Shaping a minibinder against a Roadblock/LAMTOR2 domain

A leucine near the amino terminus of the target lies where two helices of the binder meet, within reach of side chains from both. The target is a Roadblock/LAMTOR2 domain-containing protein from Omphalotaceae, possibly one domain of it, and the binder is a helical miniprotein of 85 residues. All structures and effects on binding described here come from computation rather than measurement.

Target sequence: MLKLSTLHTYLSQVLDLPDLHTAILLTPAGQLVCYASDSTRSKEDVRVAVGITGGSFVEVEEHGYAILEAEGKPHLGRIYVQAINELPDGKNNVAAEGWQPLMIVALAFTHGYDEASVQAKARAFADHLAKALHKHRDYLTAPKPPPSSISSPTTVR

Starting binder: SNEDQLQILVYFLGFLINPTEERYQKFLKLLKRFVKEAKKEGKEEEAKEALEEILEELKEFIEENPNVSEKIYKMKKKIEKLINQ

Computed backbone of the complex, before any changes:
Amino acid sequence: MLKLSTLHTYLSQVLDLPDLHTAILLTPAGQLVCYASDSTRSKEDVRVAVGITGGSFVEVEEHGYAILEAEGKPHLGRIYVQAINELPDGKNNVAAEGWQPLMIVALAFTHGYDEASVQAKARAFADHLAKALHKHRDYLTAPKPPPSSISSPTTVR
Amino acid sequence: SNEDQLQILVYFLGFLINPTEERYQKFLKLLKRFVKEAKKEGKEEEAKEALEEILEELKEFIEENPNVSEKIYKMKKKIEKLINQ
Repeated sequence: MLKLSTLHTYLSQVLDLPDLHTAILLTPAGQLVCYASDSTRSKEDVRVAVGITGGSFVEVEEHGYAILEAEGKPHLGRIYVQAINELPDGKNNVAAEGWQPLMIVALAFTHGYDEASVQAKARAFADHLAKALHKHRDYLTAPKPPPSSISSPTTVR
Repeated sequence: SNEDQLQILVYFLGFLINPTEERYQKFLKLLKRFVKEAKKEGKEEEAKEALEEILEELKEFIEENPNVSEKIYKMKKKIEKLINQ
């Protein structure tokens, strides 16, 4: 049964140490909700991974996933970013303008680790979460920010 | 209780994603109901543990994400009160 404590446990179970070393759950705005990582990794490493993941959201909105190099932190390796959609069969990926995932999961792994294995784990996690959450989409959605919203002095400040 | 904990997670995640007054009030109402029902079933300690998990996650969210809504801080205070009643 999905609850806050099992969510942390499930993230931890995605790891395959030492190579698949960090799993991060984010809001669609890129805010860190919770994470699991190798105990040898610093919280600063997690914050860097969150920041790098945020740069991918256009690609994730377009394709449902992205794979990134951890620029400036090579010991983090690569990051697989997966949209968590309402329906596990990808029906939400035929999205109208303004589509946004329910949440985003990011998995950090070393360069030698099998990318197909990371993808399978990310998709399995995303599908499991989406199955639990899909009927609650209306309560889980956020308004998508406008692309260039500089018209109001109170909007960005 | 198991269905309640999923509903709590959903309302928690929804509140984090978009902390409107409506989502704040719905989540707070759900937490108050959860505590009340746990008291009836003699499960007060389990409810306290669940609230403590939410509180710790909320503290982490505040720490790791700058410029969170005022409503996030307000919810933190309400959960602290529920734990200490």

That leucine is target L4. The binder's first helix runs past it and along a largely nonpolar surface that includes target V33, M103 and L140. The second helix touches target Y139, and the third crosses target L32 and presents glutamates to target K43 and R47. Each candidate is made from, and compared with, the best design so far, called the reference.

E64K, in the third helix, is predicted to weaken binding. The binder's glutamate forms salt bridges with target K43 and R47, whereas lysine keeps only the contact with target L32 and adds Y35. Binder E60 also loses its bridge to target K43. A positive charge is probably unwelcome beside this basic pair.

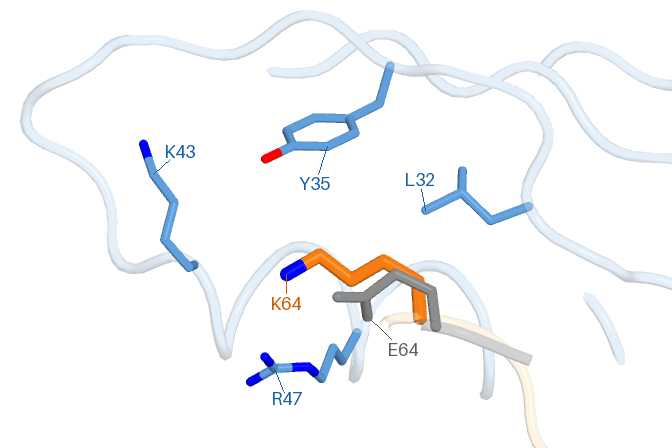
E64K near target L32, Y35, K43 and R47, with the old side chain gray, the new one orange and target residues blue. In every panel, a dashed line is a polar contact in that particular model; only those that persist from model to model count as bonds in the text.

I17P, in the first helix, also ranks worse. Isoleucine touches target T27, P28 and L140, of which proline retains only T27. Proline lacks a backbone amide hydrogen and restricts the chain, so local distortion may matter as much as the lost surface.

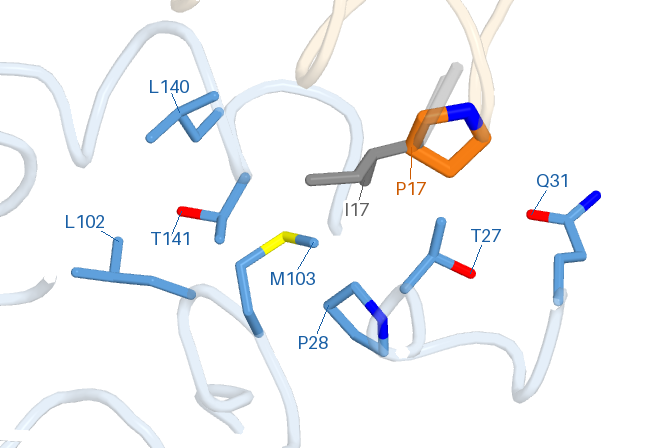
I17P beside target T27, P28 and L140.

The mutation V10F is predicted to destabilize the complex severely. From the first helix, valine fits against target H136, Y139 and L140. Phenylalanine keeps H136 but exchanges the others for target A132 and L133, which suggests that the ring cannot fit where valine sits.

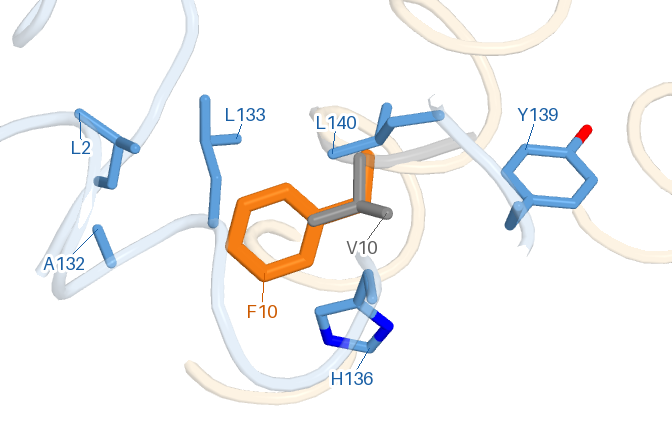
V10F among target A132, L133, H136, Y139 and L140.

With L9F, one residue earlier, the candidate ranks far worse. Leucine lies along target L2, K3 and L4; the ring gives up K3 and reaches target L7 and L133. Binder V10, L16 and I17 all lose contacts, as though the added bulk shifts the whole helix.

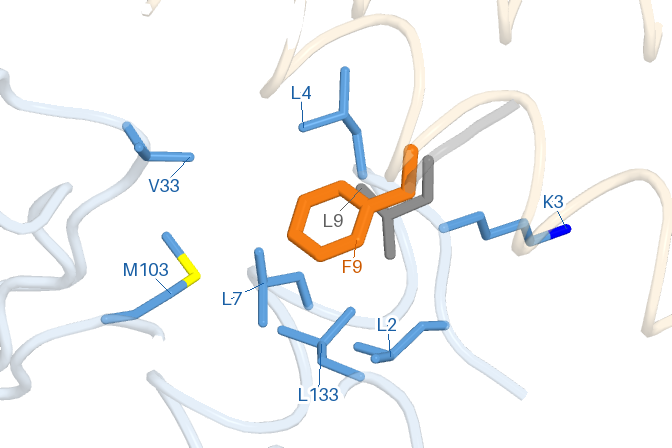
L9F with target L2, K3, L4, L7 and L133.

L6Q leaves predicted binding about the same. Glutamine preserves this first-helix position's contact with target L2 and adds M1, while binder E63 loses its salt bridge to target K43. The position seems to tolerate a polar side chain, but the mutation is not kept.

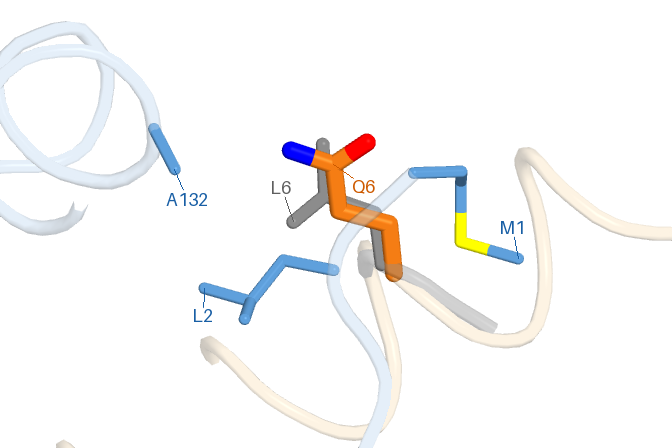
L6Q next to target M1 and L2.

L16F, late in the first helix, is predicted to impair binding greatly. Leucine rests against target V33. Phenylalanine loses that contact, although its backbone forms a hydrogen bond to target Q31, and binder I17 and N18 part from target P28 and A142, respectively. The ring is probably too large to seat in leucine's place.

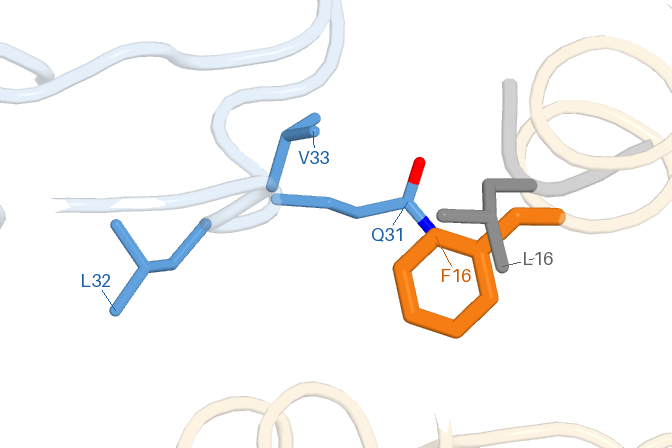
L16F alongside target Q31, L32 and V33.

V10M is predicted to diminish binding. Like phenylalanine, methionine keeps target H136 but leaves Y139 and L140 for A132 and L133. Both longer side chains make the same exchange, so a compact one seems best suited here; flexibility may explain methionine's smaller penalty.

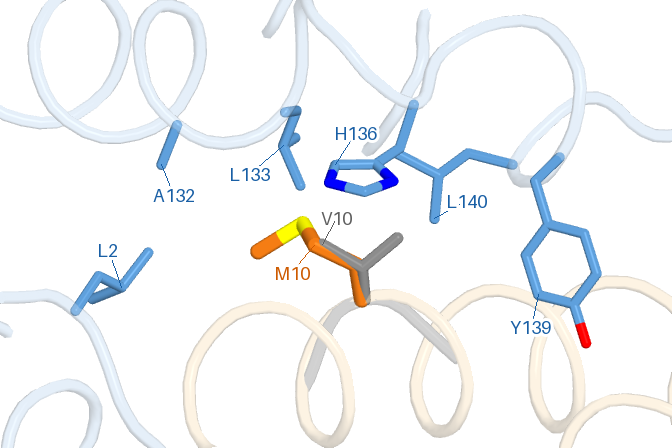
V10M among target A132, L133, H136, Y139 and L140.

E64F is predicted to strengthen binding and becomes the reference. The glutamate's salt bridges disappear, but the ring lies against target L32, Y35, K43, V46 and R47. Binder E60 also trades its salt bridge for contact with target L32 and Y35. Lysine and arginine carry their charges on hydrocarbon stems, so this patch plausibly rewards a neutral ring while disfavoring another positive charge.

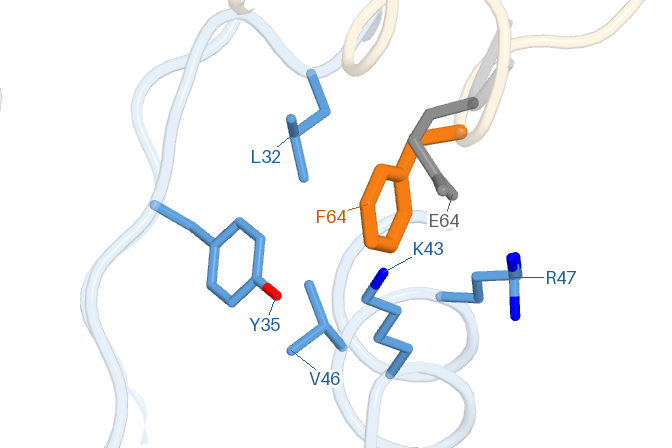
E64F with target L32, Y35, K43, V46 and R47.

Added to this reference, G14K ranks worse. The first-helix glycine only grazes target Y139 and L140. Lysine makes fuller contact with L140, and binder E3 gains a salt bridge to target K135, but binder R23 loses its hydrogen bond and packing with target Y139. Making room for a long side chain may cost more than the new contacts return.

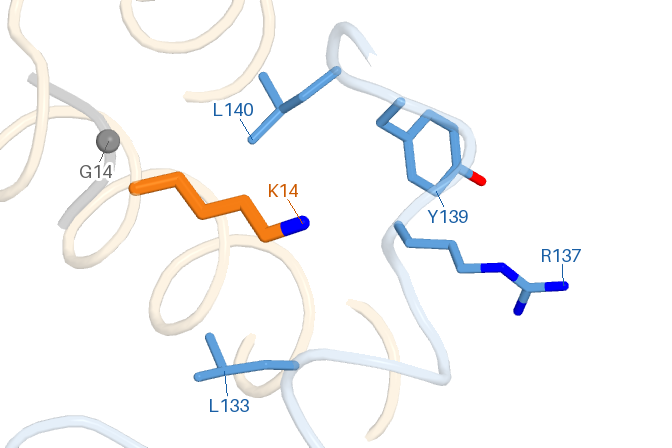
G14K near target Y139 and L140.

I17Q has little effect on predicted binding and is set aside. In the reference, isoleucine touches target T27 and P28. Glutamine retains P28 and forms a hydrogen bond to the backbone of target L140. Unlike proline, it suits a helical backbone and apparently compensates for the packing it gives up.

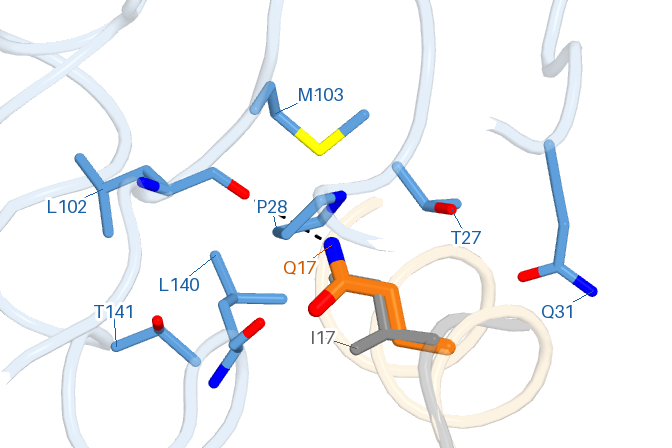
I17Q beside target T27, P28 and L140.

The E63D candidate ranks level with the reference, which stays in place. At this third-helix position, glutamate and aspartate both form salt bridges with target K43 and R47. Side-chain length appears to matter little while the charges still pair.

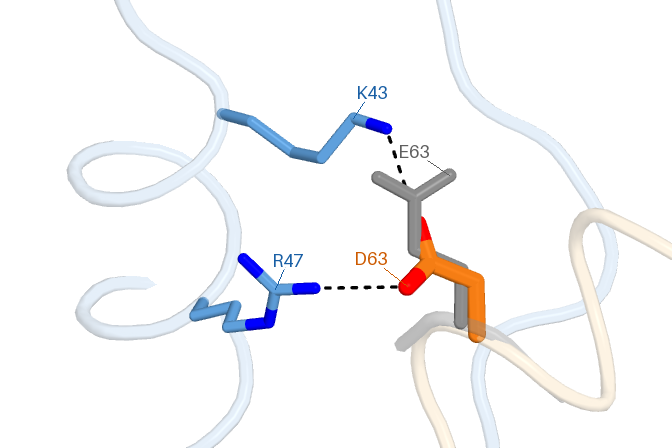
E63D facing target K43 and R47.

E57A, also in the third helix, is predicted to stabilize the complex and is carried forward with E64F. Glutamate touches target L4 and forms a hydrogen bond to target H8; alanine keeps only L4. Elsewhere, binder L13 gains contact with target L133, and binder N65 with target L32. The hydrogen bond may not repay the cost of stripping water from a carboxylate beside a leucine.

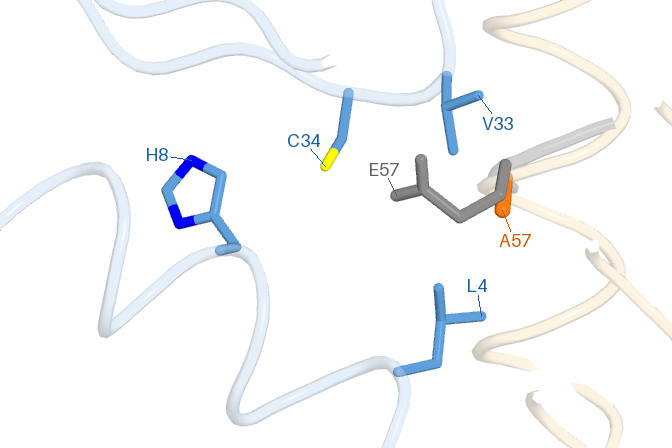
E57A near target L4 and H8.

N65W is predicted to weaken binding sharply. In the loop after the third helix, asparagine contacts target Q31 and L32 and forms a hydrogen bond to the L32 backbone. Tryptophan touches only Q31, and binder L16, A57 and E60 lose contacts too. Both the missing bond and the added bulk probably contribute.

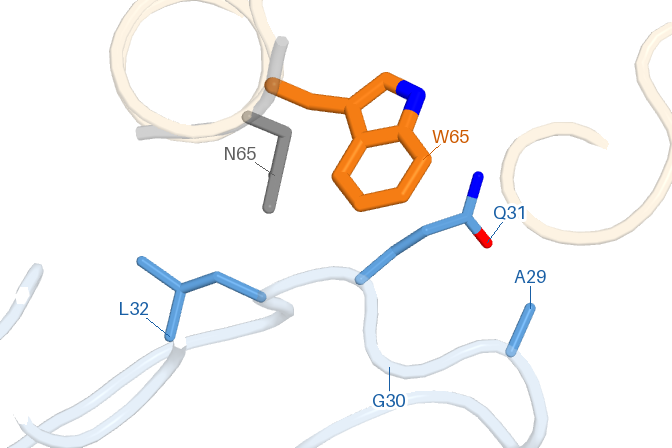
N65W beside target G30, Q31 and L32.

L13Q, in the middle of the first helix's binding face, ranks far worse. Leucine meets target M103 and L133, while glutamine meets M103 and L140, and binder L16 and I17 lose their respective contacts with target V33 and P28. The likely problem is a polar amide buried among side chains that offer it no good hydrogen bond.

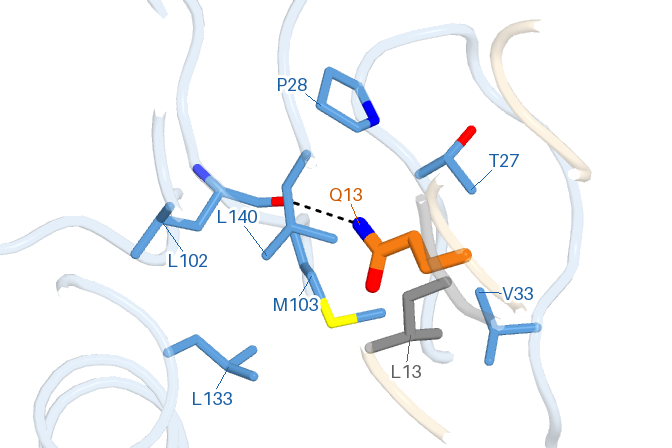
L13Q among target V33, M103, L133 and L140.

Predicted binding is essentially unchanged by A57R, so alanine stays. Arginine leaves target L4 for C34, while binder I8 picks up contact with target L4. Because such different residues rank alike, the earlier gain probably owes more to removing glutamate than to alanine's small size.

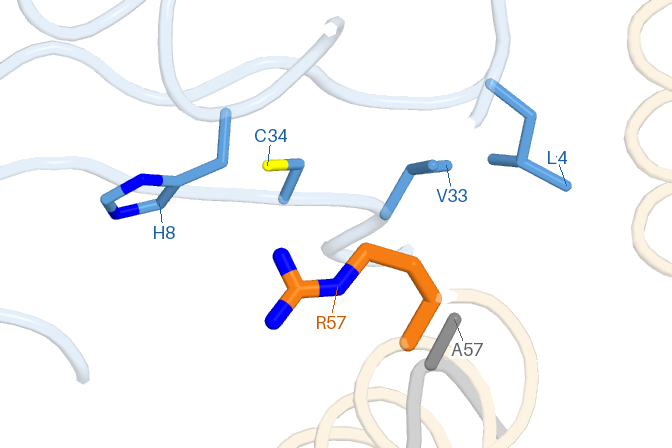
A57R with target L4, H8 and C34.

F61N is predicted to diminish binding greatly. The third-helix ring covers target Q31 and L32. Asparagine replaces that packing with a hydrogen bond to the L32 backbone, and binder L16 and E60 lose touch with target V33 and L32, respectively. The polar bond seems a poor substitute for broad aromatic contact.

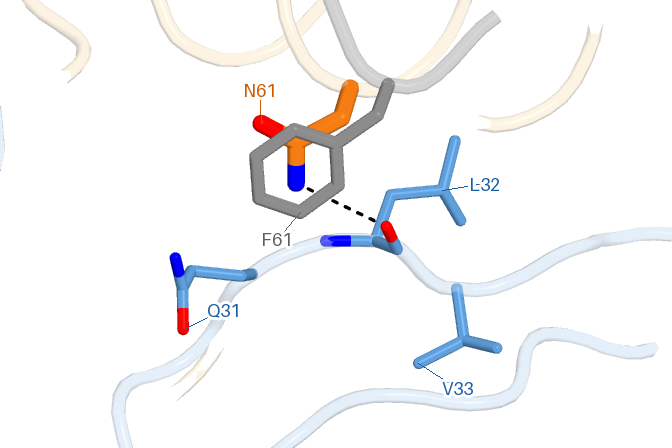
F61N alongside target Q31, L32 and V33.

Q5M, early in the first helix, ranks about the same as the reference and is not adopted. Glutamine and methionine both lie against target K3, and no other contact changes, suggesting that polarity matters little at this edge of the interface.

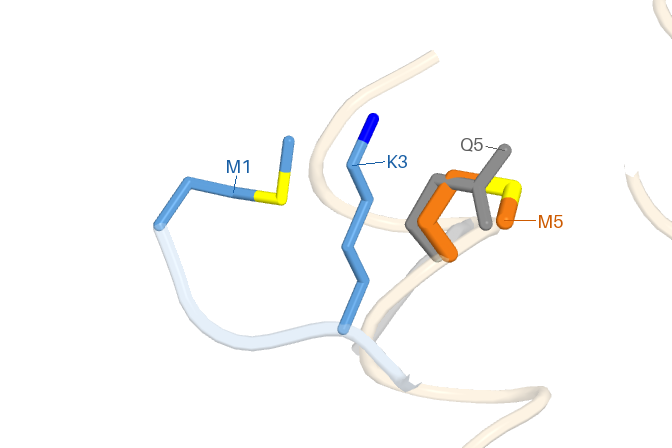
Q5M next to target M1 and K3.

The best design overall is E57A/E64F. It ranks far better than the starting binder, and its interface is predicted with confidence.

Final binder: SNEDQLQILVYFLGFLINPTEERYQKFLKLLKRFVKEAKKEGKEEEAKEALEEILEALKEFIEFNPNVSEKIYKMKKKIEKLINQ

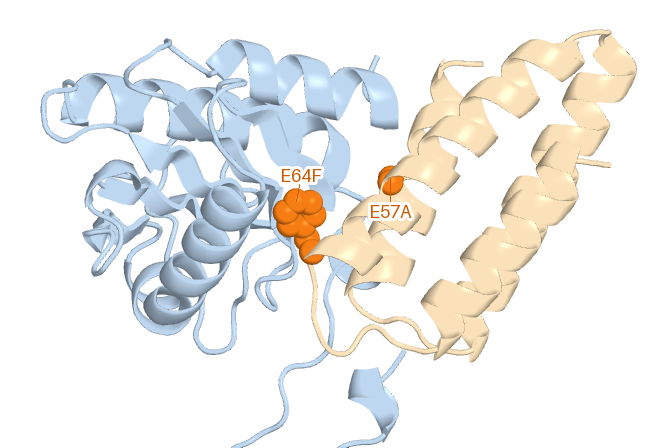
The final complex, with the target pale blue, the binder pale orange and the side chains changed by E57A/E64F as orange spheres.

Against this target, the predictions favor a first helix with closely fitted aliphatic side chains: binder L9 against target L2 to L4, binder V10 against target H136, binder L13 against target M103 and L133, and binder L16 against target V33. They disfavor phenylalanine at binder positions 9, 10 and 16, methionine at 10, glutamine at 13, lysine in place of G14 and proline at 17. Binder positions 5, 6 and 17 accept either glutamine or the aliphatic or methionine side chain tried there.

Around target L32, the predictions favor aromatic rings at binder positions 61 and 64, followed by a small polar residue, N65, that bonds to the target backbone. Either acidic residue serves at binder position 63, opposite target K43 and R47, and alanine or arginine serves at 57. The choices to avoid on this side of the binder are glutamate at 57, a small polar residue at 61, a positive charge at 64 and a bulky ring at 65.